Editing a minibinder against a DinB family protein

The target was a DinB family protein from Planctomycetota.

Target sequence: MNRALIDALVRAWDDQRGYAHRLVADLSDADMLAQPVRGVVMNHPAWILSHLTAYATVFSAILREEPVQDPADHPHGRNSRPLDDPGAYLPKDELVATFTASYDEVAELMRTVDPAIFDRDAPLERWRERFPRIADVAVQLTVKHMATHLGQLSAWRRAGGRPPV

Starting binder sequence: SSSDSEGGYEIFEVEFEDDDGQTLIQVIINIKDKELKDEVLKMAEEKVDEIREKYKVKEVTMEVGENEKGYFVVVIEFVIE

Computed backbone of the complex, before any changes:
């Protein structure tokens, strides 16, 4: 992966972080955990930001060449569901600050790492069938994974009758 | 996505990939005018048929609820092969 492509991924990453901020800007602490449709369970904003933060933390560990916690084992990771317990999540301002800090750290690491790291094997064996190299993981996490969950957040807003952002 | 708030309902559609790379389509229908509920539920069934013609659908779920504004909300999720 060359530097020009890395810079493009960082731009998309930063742009989507800004979108995430806009999607939650009008929400109270209570709104962050709300299920807007009675009888329907949706991924709510507190879970979505916690989930994105967990994956950003995993990506930072990959970029630092540190041991990687499998997201399947993270309380807000691959196997988690949106909980209705406020104690399961940080309050809104702390959650947004933690999300932002994790995203800023990934962006800084991507700007500074040796591009040769992206040619190495993905660190988790269960990823390698779909994401054989760190470059494949990077594209998944900076583009597809975030777009998926911001789409869910947008759908959550619309189901509650909120305007688009 | 699309919306028609002037007709007493609105439809929002989004396509995305989940964490496992599986394509999902989610359709949210807010029924603002309760008199339209039966008509919009019929339109929701037609939307299911439309998506099944465009895609090879592995699974579809449909749930109906009510939001804080008192609108009836239909949530349809399609898992695409």
């Amino acid at each position: 992966m060359n530097r020009a492509l890395i810079d493009a991924l960082v731009r998309a990453w930063d742009d989507q972080r800004g979108y995430a901020h806009r999607l939650v800007a009008d929400l109270s602490d209570a709104d962050m955990l709300a299920q807007p449709v009675r009888g329907v369970v949706m991924n709510h904003p507190a879970w979505i930001l916690s989930h994105l933060t967990a994956y950003a933390t995993v990506f930072s560990a990959i970029l630092r060449e540190e041991p990687v916690q499998d997201p399947a084992d993270h309380p807000h990771g691959r196997n988690s569901r949106p909980l209705d317990d406020p104690g399961a999540y940080l309050p809104k301002d702390e959650l947004v600050a933690t999300f932002t800090a994790s995203y800023d750290e990934v962006a800084e690491l991507m700007r500074t790492v040796d591009p040769a790291i992206f040619d190495r094997d993905a660190p988790l064996e269960r990823w390698r069938e779909r994401f054989p190299r760190i470059a494949d993981v990077a594209v998944q996490l900076t583009v597809k994974h975030m777009a998926t969950h911001l789409g869910q957040l947008s759908a959550w807003r619309r189901a509650g009758g909120r305007p688009p952002v | 996505s699309s919306s028609d708030s002037e007709g007493g309902y609105e439809i929002f559609e989004v396509e995305f990939e989940d964490d496992d790379g599986q394509t999902l389509i989610q359709v949210i229908i807010n029924i603002k005018d309760k008199e339209l509920k039966d008509e919009v539920l019929k339109m929701a069934e037609e939307k299911v048929d439309e998506i099944r013609e465009k895609y090879k659908v592995k699974e579809v779920t449909m749930e109906v609820g009510e939001n804080e504004k008192g609108y009836f909300v239909v949530v349809i999720e399609f898992v695409i092969e």

All structures and binding changes described here were predicted by a computational model, and none was observed in an experiment.

The first variant changed the binder's Glu66 to Pro, in strand 3, and was predicted to bind about as well as the starting design. Glu66 made a backbone-to-backbone hydrogen bond and a salt bridge with the target's Arg38. Proline kept the hydrogen bond and rested against Arg38, so the new packing may have offset the lost charge pair. The starting design remained the incumbent, the best design so far and the one on which the next edit was made.

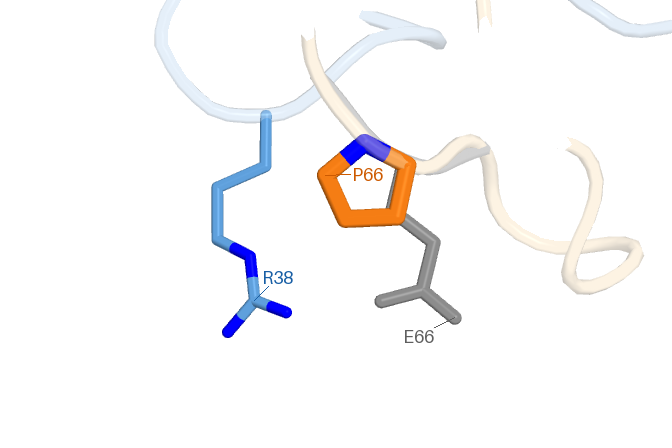
Glu66 to Pro beside the target's Arg38, with the old side chain in gray, the new one in orange and target residues in blue. Here and below, any dashes link polar atoms that lie close in one sampled model; the text counts only contacts that most of the models share.

Val14 to Ile, in strand 1, left predicted affinity essentially unchanged. Valine only grazed the target's Gly151, whereas isoleucine, one carbon larger, packed against it. That extra contact was apparently too small to matter, and the edit was not kept.

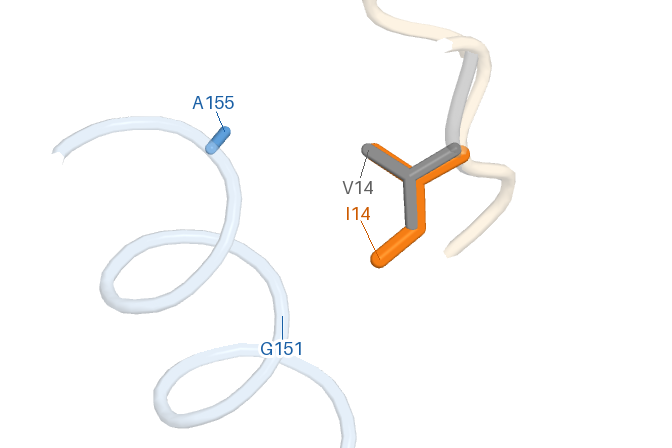
Val14 to Ile, with the target's Gly151 and Ala155.

With Asn67 to Ala, in strand 3, the binder was predicted to bind worse. Asparagine had hydrogen-bonded to the backbone of the target's Ala159 and lain against Gly160. The alanine variant could not be placed reliably on the target, but a methyl side chain cannot form that hydrogen bond, which is a plausible reason for the decline.

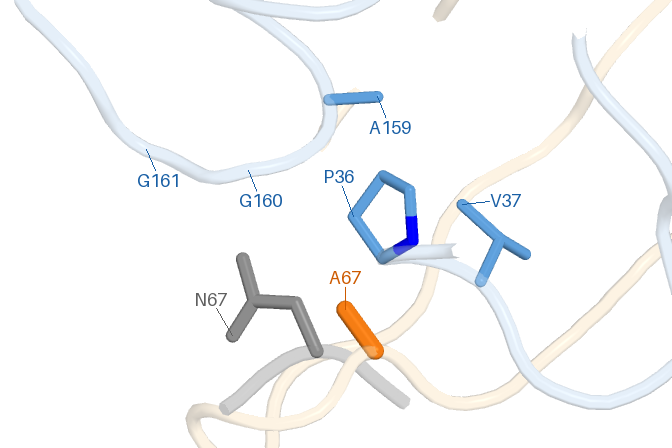
Asn67 to Ala, near the target's Ala159, Gly160 and Gly161.

The next variant changed Asp19 to Trp, in a binder loop, and predicted affinity rose. Aspartate had formed hydrogen bonds with the target's His51, His145 and His149. Tryptophan gave these up and settled against Tyr55, Trp127, Phe131, Gln140, Leu141 and His145. This patch of the target is largely aromatic and hydrophobic, and covering it with a broad indole ring was probably worth more than the polar bonds, which carry a cost for stripping water from a charged group. The Trp19 variant became the incumbent.

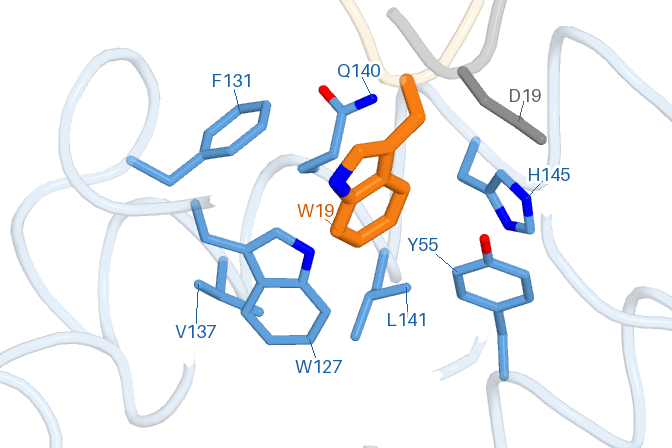
Asp19 to Trp, among target residues including Tyr55, Trp127, Phe131, Leu141 and His145.

Gly21 to Ile, in strand 2, was expected to give a weaker binder. Glycine had little contact with the target's Arg130, while isoleucine packed against it, so the contacts alone did not explain the result. Glycine allows backbone shapes that a branched residue resists, and that freedom may have mattered so close to the loop carrying Trp19.

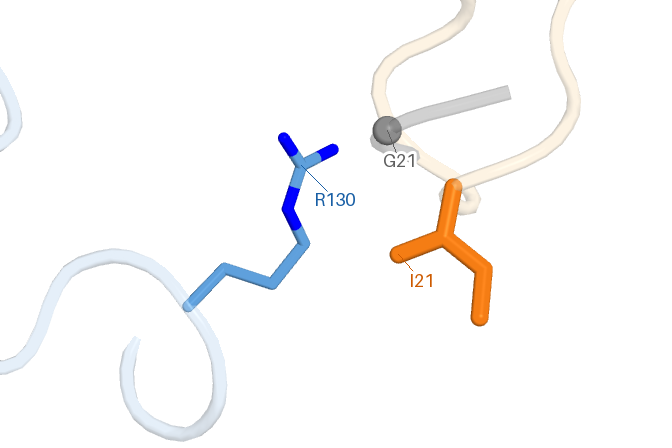
Gly21 to Ile, beside the target's Arg130.

Predicted affinity fell sharply with Glu63 to Tyr, in strand 3. Glutamate had leaned on the target's Val40, and the tyrosine variant yielded no trustworthy bound arrangement. A rigid ring may have been too bulky for a place that accommodated a slender, flexible chain.

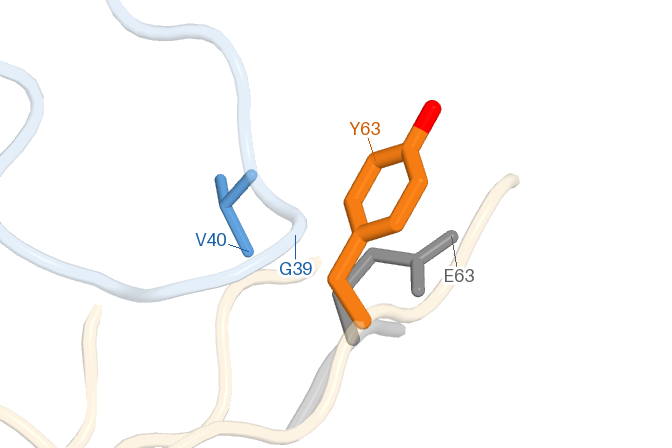
Glu63 to Tyr, with the target's Gly39 and Val40.

Lys69 to Glu, in a binder loop, was predicted to bind worse. Lysine had lain against the target's Gly161 and hydrogen-bonded to its backbone, whereas glutamate only brushed Gly160 and Gly161. Glutamate is shorter and its charged side chain cannot donate a hydrogen bond, so the loss could reflect reach and bonding as much as the reversed charge.

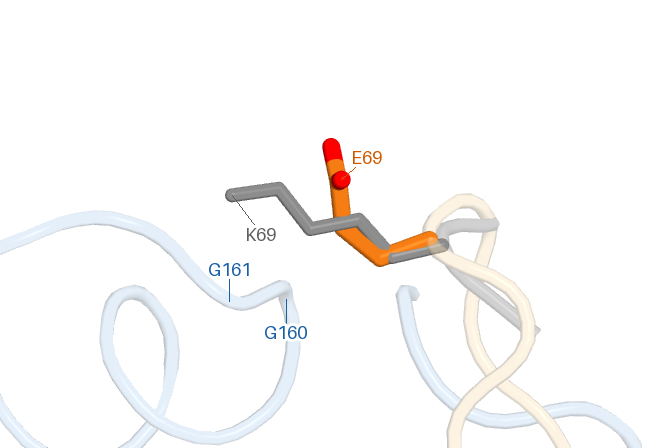
Lys69 to Glu, with the target's Gly160 and Gly161.

Changing Val75 to Trp, in strand 4, lowered predicted affinity. Valine had packed against the target's Val40, and with tryptophan the binder's placement became uncertain. The likely reading is that a small hydrophobic side chain already filled the available room.

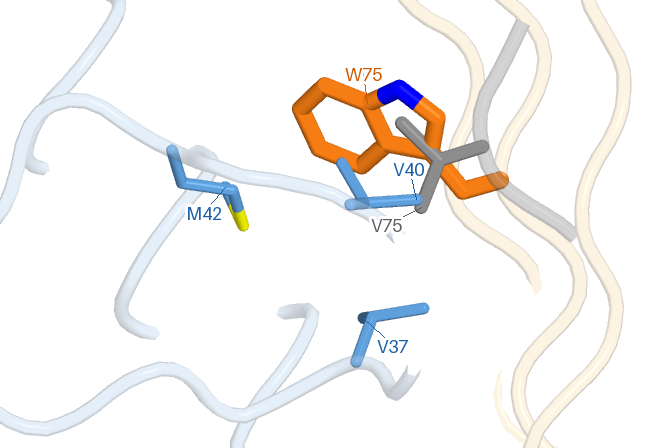
Val75 to Trp, near the target's Val37, Val40 and Met42.

On the same strand, Val73 to Tyr was expected to make a far weaker binder. Valine had touched both Val37 and Ala159 of the target, linking two segments distant in sequence. The variant had no dependable bound structure, but a long ring with a polar tip would plausibly crowd such a snug nonpolar site.

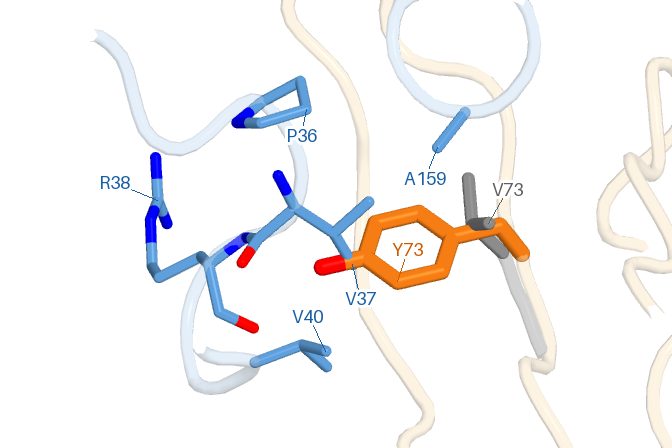
Val73 to Tyr, with the variant laid onto the incumbent's pose near the target's Val37, Val40 and Ala159.

The variant carrying Phe12 to Glu, in strand 1, was predicted to bind much worse. Phenylalanine had covered Ser154, Ala155 and Arg158 on a target helix. Although glutamate might in principle pair with the arginine, no convincing complex emerged. Replacing a broad nonpolar surface with a charge probably removed packing that the interface needed.

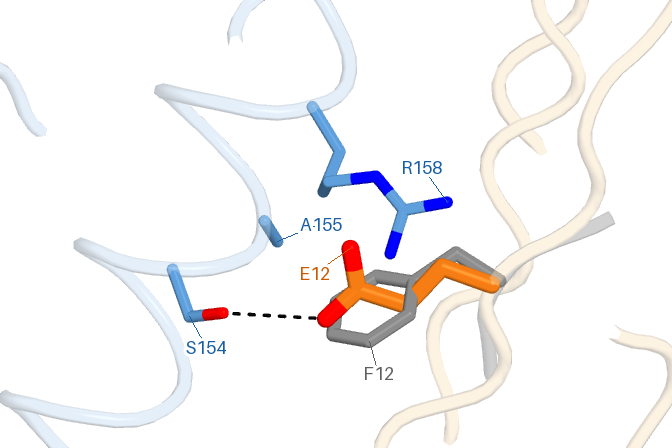
Phe12 to Glu, with the target's Ser154, Ala155 and Arg158.

Asn67 to Gln returned to strand 3, and predicted affinity fell. The incumbent's asparagine hydrogen-bonded to the backbone of the target's Ala159, while the glutamine variant could not be positioned with confidence. Glutamine offers the same amide one carbon farther out. Taken with the alanine result, this suggested that the site needed both the amide and the particular reach of asparagine.

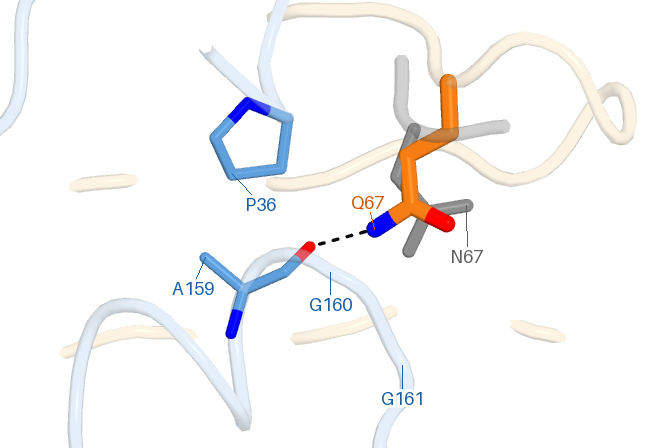
Asn67 to Gln, near the target's Pro36, Ala159, Gly160 and Gly161.

With Tyr71 to Trp, in strand 4, the binder was predicted to bind much better. Tyrosine had made no lasting contact with the target, but tryptophan reached its Gly161. Having no side chain, glycine leaves its backbone open to a flat ring, which may explain the benefit, although the gain was large for so modest a new contact. This variant, carrying Trp19 and Trp71, became the incumbent.

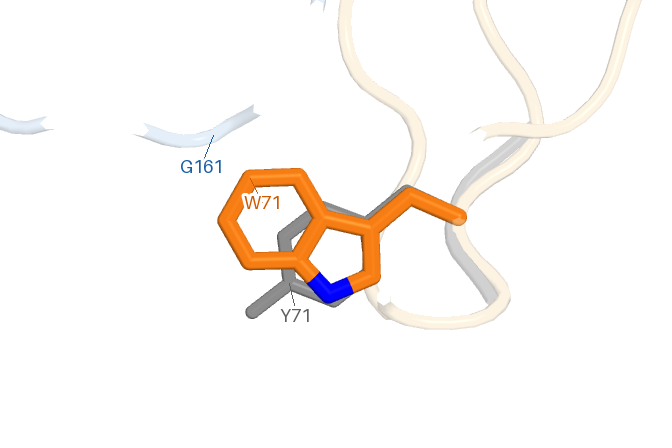
Tyr71 to Trp, beside the target's Gly161.

Val14 to Tyr, in strand 1, raised predicted affinity greatly. In the incumbent, valine packed only against the target's Gly151. Tyrosine stretched along the helix over Gly151, Ser154 and Ala155, and hydrogen-bonded to Ser154. These small residues probably formed a shallow shelf that a ring could cover more fully than valine or isoleucine could.

Other binder residues adjusted too: Phe16 gained contact with the target's Gly151 and Glu63 with its Val40, while Phe12 lost its hold on Ser154 and Ala155. Tyr14 had thus taken over part of a neighbor's surface. It joined Trp19 and Trp71 in the new incumbent.

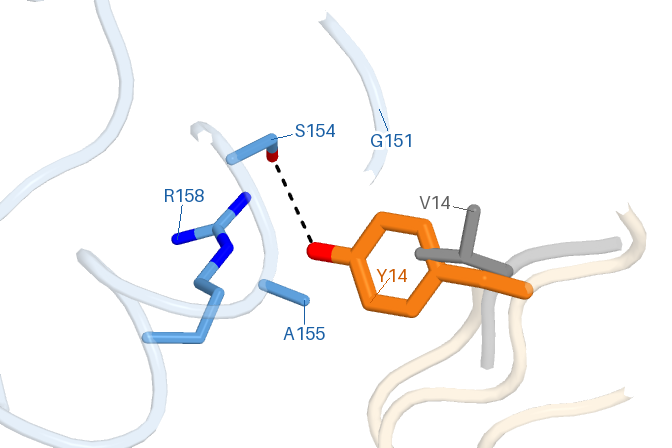
Val14 to Tyr, with the target's Gly151, Ser154, Ala155 and Arg158.

Phe12 to Met, on the same strand, was predicted to bind about equally well. Both side chains lay against the target's Arg158. The binder's Glu10 gained a salt bridge to that arginine, while Tyr14 lost its Gly151 contact and its hydrogen bond to Ser154, and Glu63 came away from Val40. These shifts may have balanced out. Methionine preserved nonpolar packing, though it was tested with Tyr14 present and the earlier glutamate was not. Phe12 was retained.

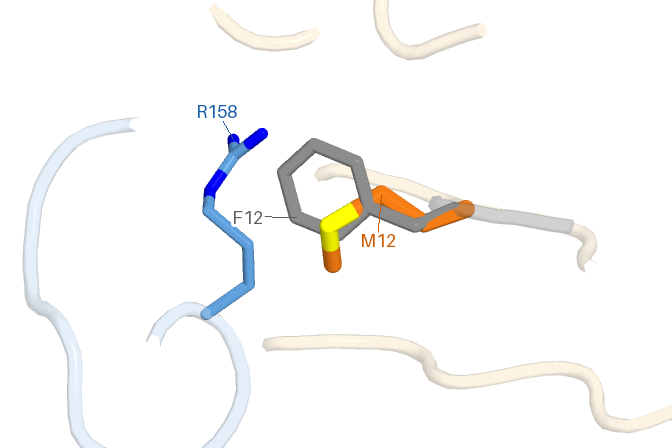
Phe12 to Met, beside the target's Arg158.

Glu68 to Asp, in a binder loop, made no appreciable difference to predicted affinity. Either residue only skimmed the target's Pro36, so shortening the side chain while keeping its charge probably mattered little. The neighboring Lys69 lost its hydrogen bond to the backbone of the target's Gly161, which suggested that this bond alone did not account for the earlier cost of Lys69 to Glu. The incumbent stood.

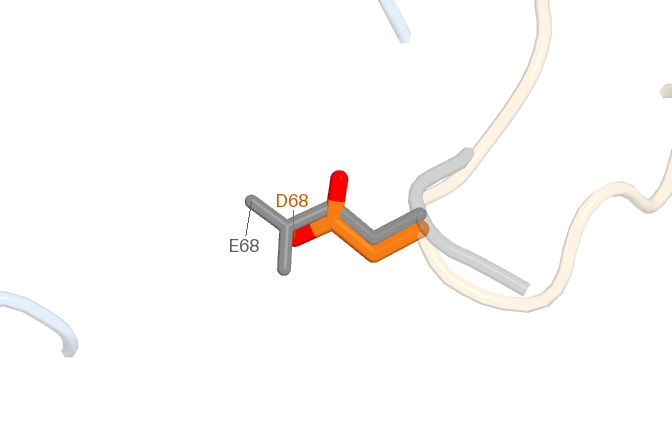
Glu68 to Asp, with no target residue close enough to be drawn.

Gln26 to Tyr, in strand 2, was expected to be neither a stronger nor a weaker binder. Glutamine lay at the fringe of the target's Met42 and Ala155, and tyrosine made only glancing contact with Ala155. The ring apparently found no surface to cover, and the edit was dropped.

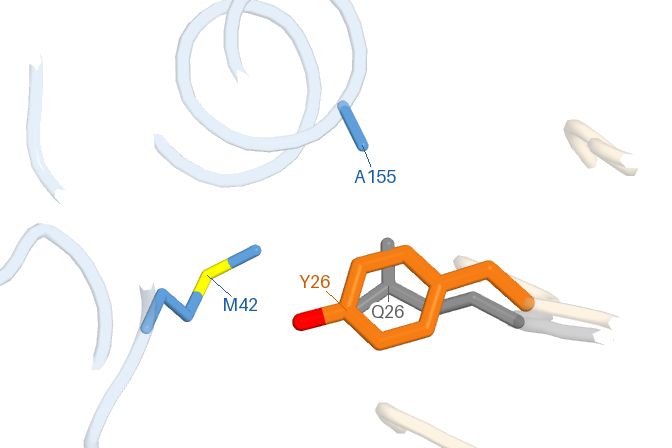
Gln26 to Tyr, near the target's Met42 and Ala155.

Predicted affinity fell with Tyr14 to Ala, in strand 1. Tyrosine's packing on the target's Gly151, Ser154 and Ala155 and its hydrogen bond to Ser154 disappeared, and alanine made no persistent contact in their place. This supported the idea that the position needed a side chain large enough to span the helix surface, though it did not separate the ring's contribution from the hydroxyl's.

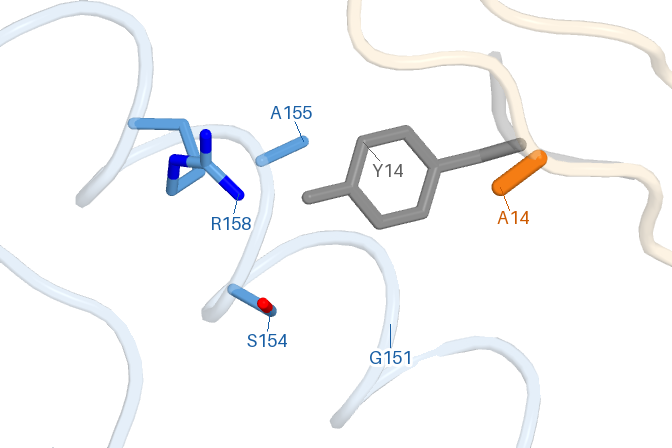
Tyr14 to Ala, with the target's Gly151, Ser154, Ala155 and Arg158.

Glu63 to Gln, in strand 3, was predicted to bind much like the incumbent and was not adopted. Glutamine rested on the target's Val40 just as glutamate had, so shape seemed to count for more than charge, consistent with the poor prediction for tyrosine here. The binder's Glu66 also lost its salt bridge to the target's Arg38, without evident cost.

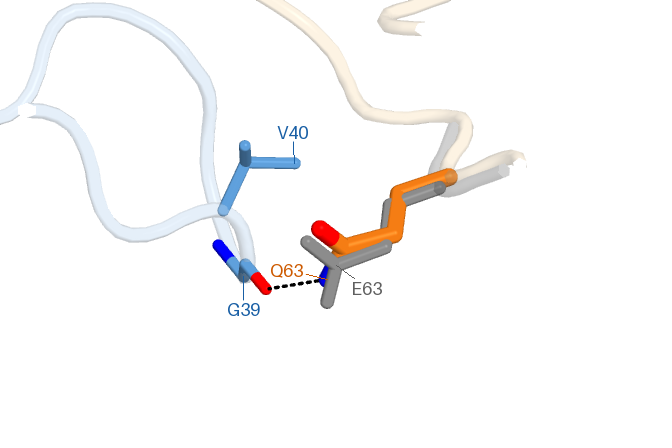
Glu63 to Gln, with the target's Gly39 and Val40.

The best design overall therefore carried Asp19 to Trp, Tyr71 to Trp and Val14 to Tyr. It was predicted to bind far better than the starting design, and its interface was modelled with confidence.

Final binder sequence: SSSDSEGGYEIFEYEFEDWDGQTLIQVIINIKDKELKDEVLKMAEEKVDEIREKYKVKEVTMEVGENEKGWFVVVIEFVIE

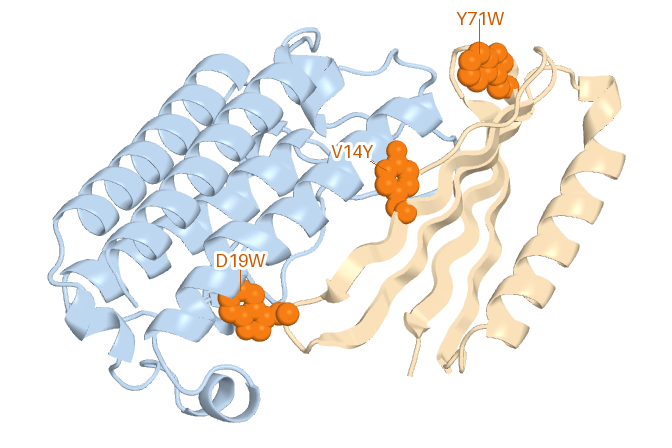
The whole final complex, with the target in pale blue, the binder in pale orange and the side chains that differ from the start as orange spheres.

Against this target, the predictions favored large aromatic side chains at three binder positions: Trp19 on the hydrophobic patch around the target's Tyr55, Trp127, Phe131 and Leu141, Tyr14 along its helix at Gly151, Ser154 and Ala155, and Trp71 against its Gly161. Beside Tyr14, they favored a nonpolar residue at position 12, either phenylalanine or methionine, against the target's Arg158. The final model also placed the binder's Phe16 and Ile28 against that helix, Asn30 in a hydrogen bond to the backbone of Arg158, Glu17 in salt bridges with the target's Arg130 and Lys144, and Asp20 in one with its Arg78, although no edit tested these positions.

Elsewhere the predictions favored a close fit: small valines at binder positions 73 and 75 and a slim glutamate or glutamine at 63, facing the target's surface around Val37 and Val40. They also favored Asn67 for its bond to the backbone of the target's Ala159, Lys69 beside its Gly161, and glycine at binder position 21, while the salt bridge from Glu66 appeared dispensable. They argued against bulky rings at 63, 73 and 75, glutamate at 12 or 69, isoleucine at 21, alanine at 14, and either shortening or lengthening Asn67. Added bulk was predicted to help only where the target seemed to offer both room for it and a surface to cover.